Engineer: The target is the cellobiose-specific IIA component of the PTS system from Entomoplasmatales: MNEKIINVSMELIATAGTAKSMALSAITIAQKKNKKKALEMLSEAKLELNKVHNIHGDLIAQEAGGEKLDISLLFVHSQDHLTSAIIIIDLAEHLINLYTN

The starting binder is a nanobody, numbered sequentially along its chain: QVQLQESGGGLVQPGGSLRLSCAASGFLIKAYNMGWFRQAPGKEREFVAASGGSGSKTNYADSVKGRFTISTDNAKNTVYLQMNSLNSGDTAVYYCAAQQIYYFSVSPEAEYKYWGQGTQVTVSS

A model of the two together, with the target as the first chain:
Amino acid sequence: MNEKIINVSMELIATAGTAKSMALSAITIAQKKNKKKALEMLSEAKLELNKVHNIHGDLIAQEAGGEKLDISLLFVHSQDHLTSAIIIIDLAEHLINLYTN
Amino acid sequence: QVQLQESGGGLVQPGGSLRLSCAASGFLIKAYNMGWFRQAPGKEREFVAASGGSGSKTNYADSVKGRFTISTDNAKNTVYLQMNSLNSGDTAVYYCAAQQIYYFSVSPEAEYKYWGQGTQVTVSS
Repeated sequence: MNEKIINVSMELIATAGTAKSMALSAITIAQKKNKKKALEMLSEAKLELNKVHNIHGDLIAQEAGGEKLDISLLFVHSQDHLTSAIIIIDLAEHLINLYTN
Repeated sequence: QVQLQESGGGLVQPGGSLRLSCAASGFLIKAYNMGWFRQAPGKEREFVAASGGSGSKTNYADSVKGRFTISTDNAKNTVYLQMNSLNSGDTAVYYCAAQQIYYFSVSPEAEYKYWGQGTQVTVSS
């Protein structure tokens, strides 16, 4: 298995996991009616997730340029974590506004 | 609630300047790509300028480069568009919009999730 793809997959999983945890924490903060702190935590979650943006963009560019990517179950699994973090962050923004309205 | 509110539009003579403001509530602009779009009567909405929330990465439409400057104030949660050397081609309704910074879609305009109601800019000939 390509060592580069393994390292990328592990970083995506770790980063997405951190962002998801921050987003869930932001919801809890909003339940305690601290909107400012909740929005700051959610913003940190978004910035955390953005760290992997360039990595994923590089892979898309390589495939679009005709390079064949070495896809593995680990890499597919990393995409699941990334997608779930995006969804949770998007929902968390609405929940924060609902709880602090 | 999540809202974007534009202000600062108006009537201006050719060669004049205006500064548009867009105040955001319900989210923090530092975690979004903020953009300005415009729509002239009978034309499709077009991209004008975009900035990351910190202001470190900016992009401009060719038609406004060198004349317009996008900037942000994270403390006020507000994005600005300084418009100089205005001409009749700049007459339009200007919209503020917010795009998620974590992003895997290939359709940048379609991924702007929050939009303001717009502010009219009119450059008299």

Analyst: All structures and binding changes here are computed predictions for each variant, not measurements.

Engineer: For the first round, rate Y102->M in the binder's CDR3 for its predicted effect on binding.

Analyst: Harmful, most likely. The tyrosine lies against the target's K46, L49, I86 and I89 and hydrogen-bonds to its D90. Methionine is flexible and has neither ring nor hydroxyl, which may be why no reliable pose emerges.

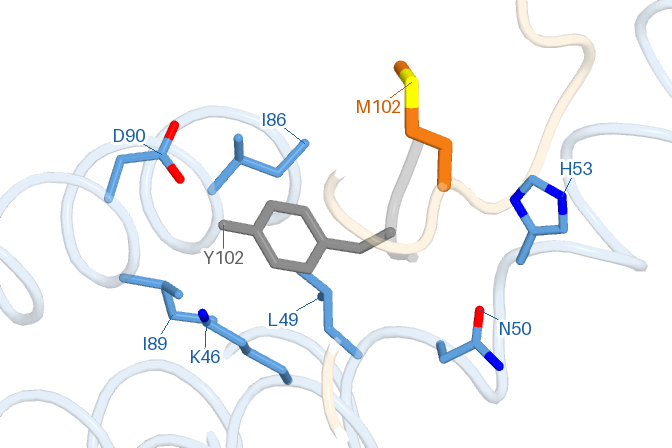
Y102->M overlaid on the parent's pose near target K46, L49, I86 and D90, with the old side chain gray, the new one orange and target residues blue. These views use one predicted model apiece and draw its polar contacts as dashes; only those that persist from model to model count as bonds in the text.

Engineer: How does Y102->I fare against the parent sequence?

Analyst: It is predicted to fare worse, again with an uncertain placement. Isoleucine is hydrophobic but shorter than tyrosine, so greasiness alone seems insufficient for this patch. The starting design remains the parent sequence.

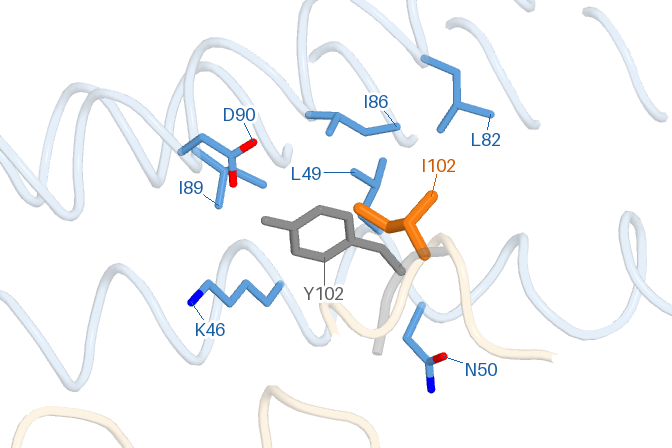
Y102->I near target K46, L49, I86, I89 and D90.

Engineer: Does Y102->W + F104->R, both in CDR3, make a weaker binder in the prediction?

Analyst: No, the predicted binding is stronger, and this becomes the parent sequence. Tryptophan gives up the hydrogen bond to target D90 but keeps tyrosine's packing partners and also reaches H53. Binder F104 rested on target H56, whereas arginine only grazes G57. The broader ring is a plausible cause, but the swaps arrive together, so neither can take the credit.

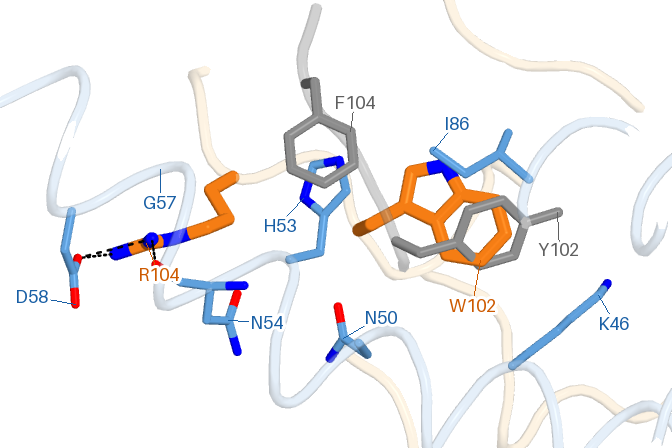
Y102->W + F104->R near target K46, H53, G57 and I86.

Engineer: Is predicted binding lower or higher after L28->K in CDR1 + R104->L?

Analyst: Much lower, with no dependable pose. Binder L28 nestles against target L39, E40 and S43, and lysine may suit that snug contact poorly despite the nearby acid. R104 had little contact to lose, but its share of the drop can't be separated out.

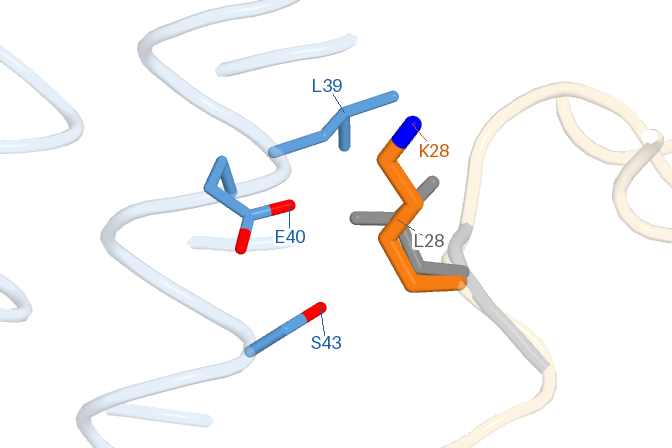
L28->K overlaid on the parent's pose beside target L39, E40 and S43.

Engineer: Can G26->E in CDR1 + R104->Y be regarded as beneficial?

Analyst: No, the pair is predicted to be detrimental, and the binder's placement is uncertain. The backbone of binder G26 hydrogen-bonds to target N97. Glycine allows backbone shapes that glutamate resists, so that bond could suffer, though the tyrosine may also be responsible.

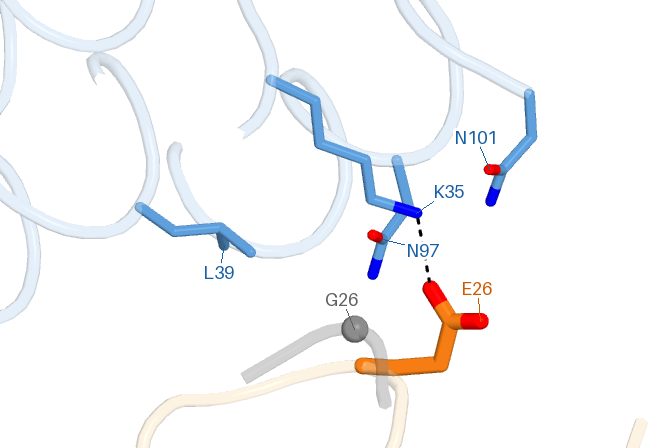
G26->E near target K35, L39 and N97.

Engineer: Would the binder be expected to bind better or worse after I101->D in CDR3?

Analyst: Far worse, apparently. In the parent sequence, the isoleucine leans on target N50. Aspartate offers less nonpolar surface and a charge that is costly to bury, which may explain why the model finds no convincing pose.

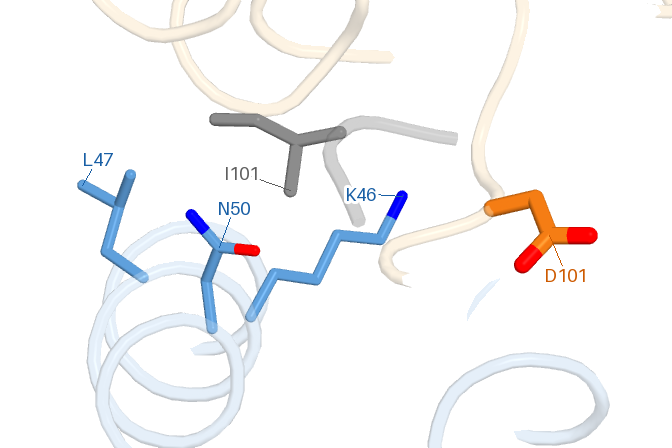
I101->D overlaid on the parent's pose near target K46, L47 and N50.

Engineer: Rate W102->T as a swap.

Analyst: Very harmful, most likely, and no trustworthy pose is predicted. The tryptophan spans target K46, L49, H53, I86 and I89, a surface that small, polar threonine could hardly cover. Along with methionine and isoleucine, this suggests that the position needs a large aromatic ring.

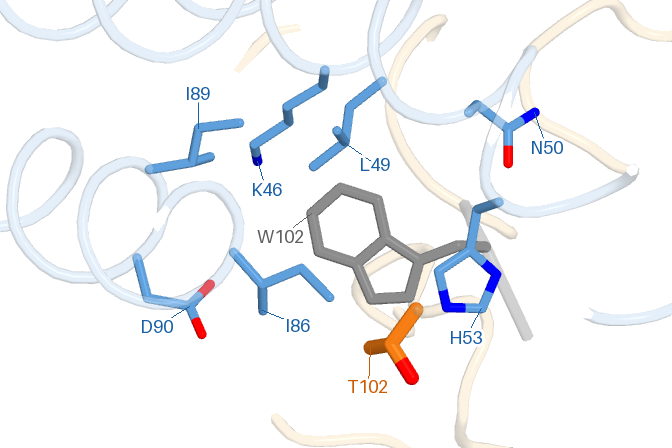
W102->T overlaid on the parent's pose near target K46, L49, H53, I86 and I89.

Engineer: How does Y32->W in CDR1 compare with the parent sequence?

Analyst: It fares better in the prediction and is carried forward. The tyrosine both touched and hydrogen-bonded to target K46 and E93. Tryptophan keeps only the packing against E93, while the backbone of binder A31 gains a hydrogen bond to K46. The tyrosine's bonds therefore look replaceable, perhaps because the loop settles differently around the larger ring.

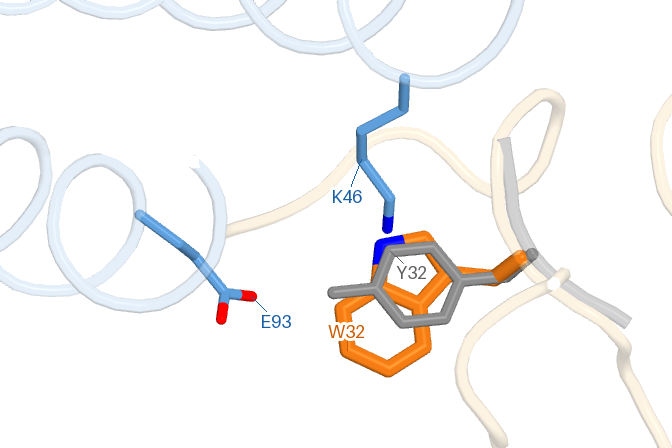
Y32->W beside target K46 and E93.

Engineer: With W32 in place, does I101->D weaken the predicted binding?

Analyst: Yes, it is again a much weaker binder by prediction, with no settled pose. The change in CDR1 does not seem to make an acid any more acceptable where isoleucine meets target N50.

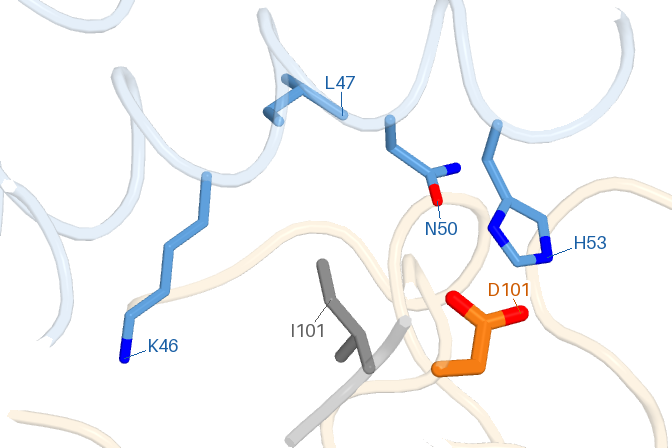
I101->D near target K46, L47, N50 and H53.

Engineer: Is binding expected to be lower or higher after Y114->K, at the end of CDR3?

Analyst: Higher in the prediction, so this is the new parent sequence. Tyrosine lay against target E93 and hydrogen-bonded to it, and lysine forms a salt bridge there. Binder W32 and K113 both lose their contact with E93, so a well-placed positive charge appears to be worth more than the earlier arrangement.

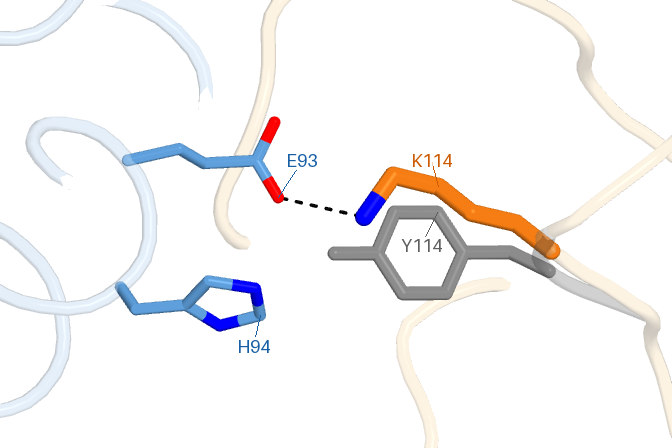
Y114->K beside target E93 and H94.

Engineer: Can I101->V be considered helpful for engaging the target?

Analyst: No, it is predicted to be strongly detrimental. Valine is just one carbon smaller and still rests on target N50, so the contacts don't explain a drop this large.

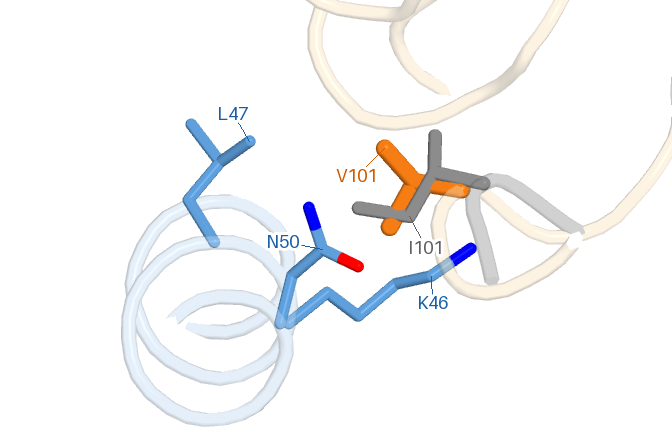
I101->V near target K46, L47 and N50.

Engineer: And would I101->P be expected to bind better or worse?

Analyst: Far worse, apparently, and the model cannot place it with confidence. Proline replaces the side chain that meets target N50, removes a backbone NH and constrains the loop. That could disturb the binder's neighbouring W102.

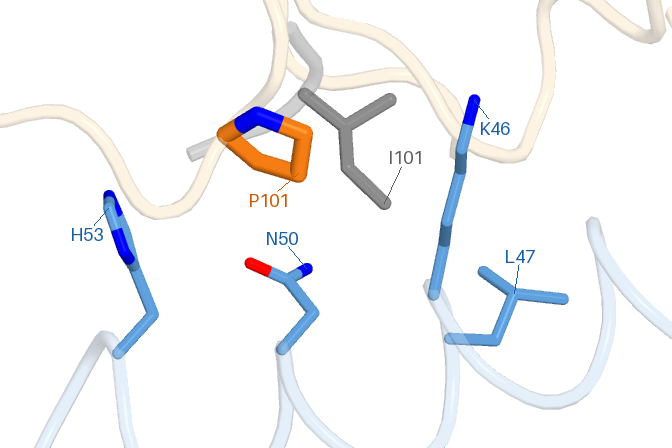
I101->P near target K46, L47, N50 and H53.

Engineer: Rate Q100->D in CDR3 for its effect on predicted binding.

Analyst: Beneficial, most likely, and it joins the parent sequence. Glutamine hydrogen-bonded to target K46 and D90. Aspartate forms a salt bridge with K46, though it sits close to the like charge of D90. Binder K30 gains a bridge to target E44, K113 gains one to D90, and W32 settles against K46. Meanwhile, binder A31 loses its hydrogen bond to K46, and W102 its contact with I89. The new charge pairs plausibly outweigh these losses and the repulsion.

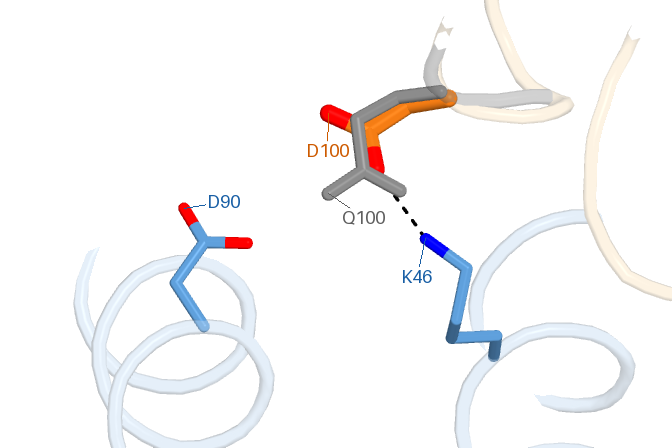
Q100->D beside target K46 and D90.

Engineer: How does D100->T fare against that parent sequence?

Analyst: It is predicted to fare much worse, with no reliable pose. Threonine would relieve the repulsion with target D90, but it cannot form the salt bridge to K46. It is also branched and shorter than glutamine, so it may struggle to supply the earlier hydrogen bonds.

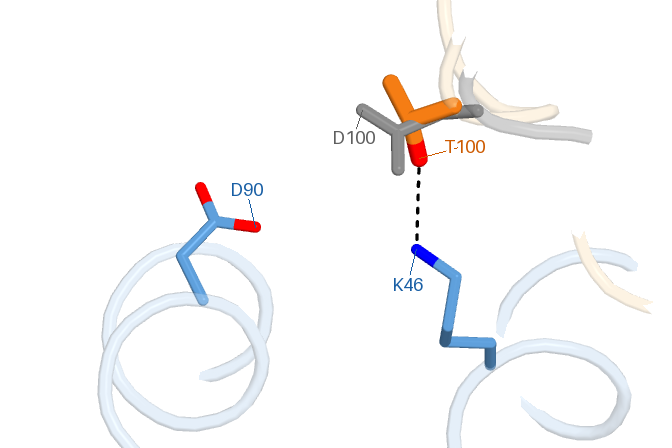
D100->T near target K46 and D90.

Engineer: Does K114->R make this a weaker binder in the model?

Analyst: Yes, it is predicted to be weaker. Arginine keeps the salt bridge to target E93, but binder W32 comes off target K46 while the A31 backbone regains its hydrogen bond there. The bulkier charged group may shift the fit, though these contacts give no firm explanation.

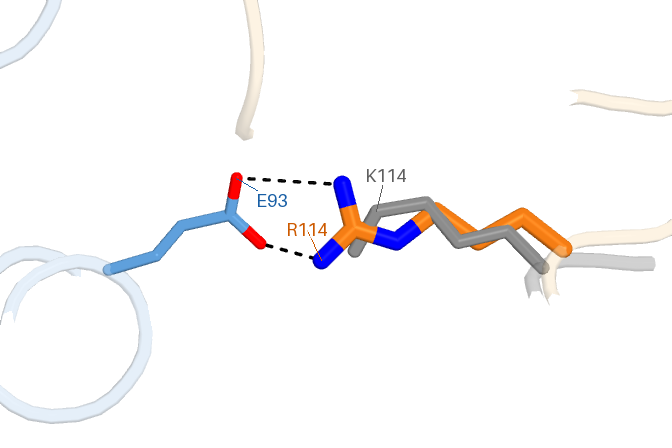
K114->R beside target E93.

Engineer: Is predicted binding lower or higher after I101->Y?

Analyst: Much lower. Isoleucine touched target N50, whereas tyrosine lies against both K46 and N50 and hydrogen-bonds to the target's backbone there. The backbone of binder W102 also gains a bond to target H53. The contacts don't account for the loss, a reminder that adding them need not improve a design.

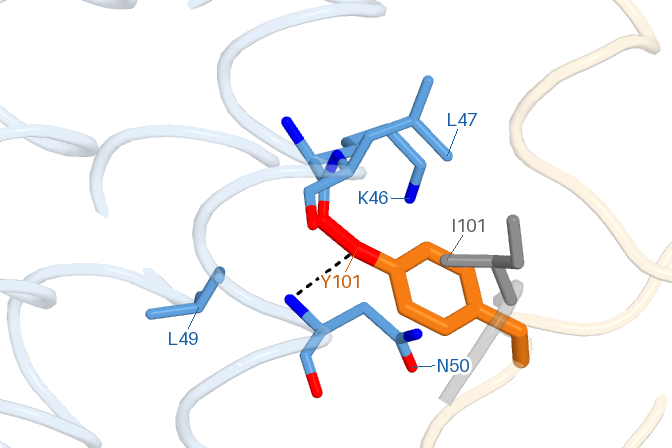
I101->Y near target K46, L47, L49 and N50.

Engineer: Can I101->V + K113->Q, both in CDR3, be regarded as beneficial?

Analyst: No, the prediction says detrimental. Glutamine loses the salt bridge that binder K113 made to target D90 and finds no lasting partner. Valine shifts from target N50 to H53, touching it and bonding to it through its own backbone. Binder W102 trades packing on K46 for a hydrogen bond to N50. In CDR1, A31 leaves target S43, while F27 meets E93 and K30 meets L47. The binder seems to reseat itself, and the blame can't be assigned to either swap alone.

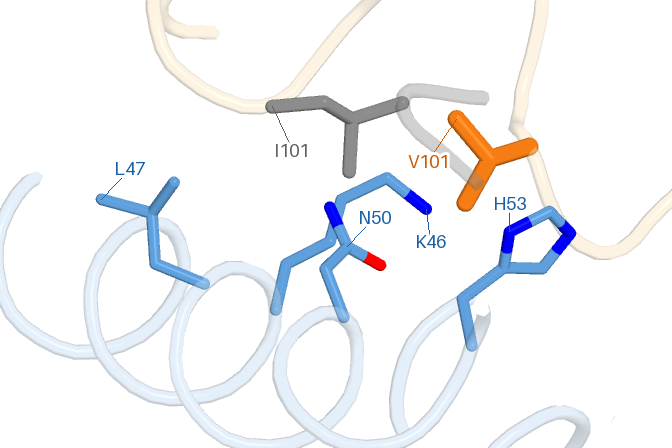
I101->V near target K46, L47, N50 and H53.

Engineer: Would the binder be expected to bind better or worse after S54->G in CDR2?

Analyst: Neither; predicted binding is similar. The position makes no persistent contact with the target as serine or as glycine, which probably explains the indifference. The parent sequence keeps serine.

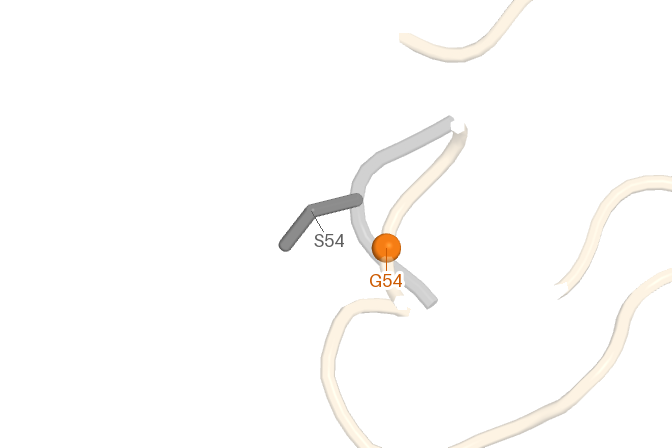
S54->G, with no target residue close enough to be drawn.

Engineer: Rate I101->V + S107->Y, both in CDR3.

Analyst: Neutral, most likely, so the parent sequence stands. Valine rests on target N50 as isoleucine did, and binder position 107 has no stable target contact before or after. Binder R104 now lies against target G57 and hydrogen-bonds to the backbone of N54. Since valine alone was predicted to be far worse, the tyrosine may compensate indirectly by reshaping the loop.

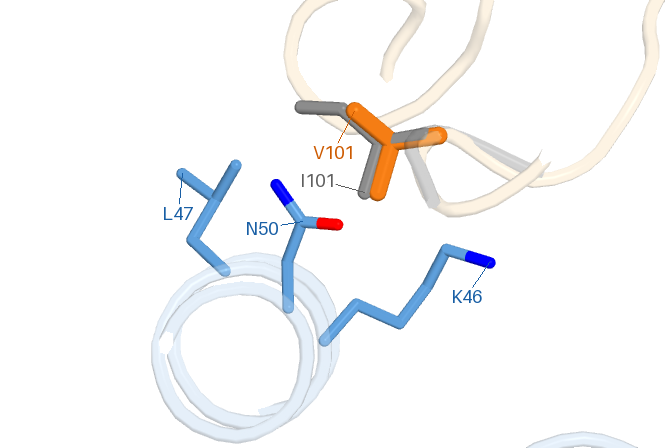
I101->V beside target K46, L47 and N50.

Engineer: Which design comes out best overall?

Analyst: The one carrying Y32->W + Q100->D + Y102->W + F104->R + Y114->K. It is predicted to bind far better than the starting design, with a confidently modelled interface: QVQLQESGGGLVQPGGSLRLSCAASGFLIKAWNMGWFRQAPGKEREFVAASGGSGSKTNYADSVKGRFTISTDNAKNTVYLQMNSLNSGDTAVYYCAAQDIWYRSVSPEAEYKKWGQGTQVTVSS

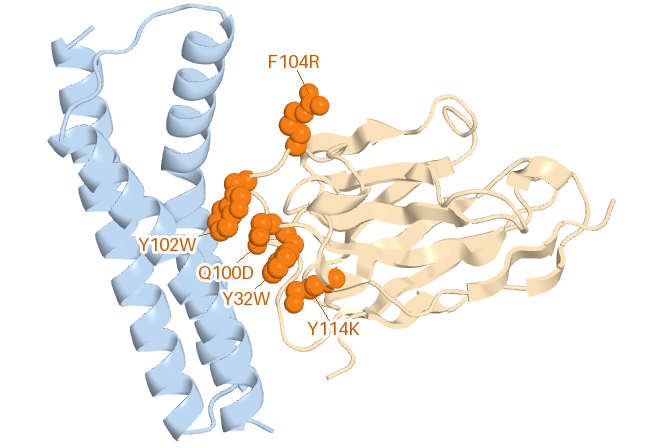
The whole final complex, with the target pale blue, the binder pale orange and side chains that differ from the start as orange spheres.

Engineer: So what does this target want from a binder?

Analyst: The predictions favor CDR1 and CDR3 covering a helical surface with aromatic packing and matched charges. Binder position 102 wants a large aromatic, here tryptophan against target K46, L49, H53 and I86. Target K46 is also met by tryptophan at binder position 32 and aspartate at 100. The target's acids pair with binder lysines: E40 and E44 with K30, D90 with K113, and E93 with K114, where arginine does less well.

Isoleucine is the safest choice at binder position 101, against target N50. Binder G26 at target N97, and L28 against L39, E40 and S43, look worth keeping, though each was changed only alongside another swap. The predictions argue against methionine, isoleucine or threonine at 102, threonine at 100, and aspartate, proline or tyrosine at 101, where valine breaks even only when paired with Y107.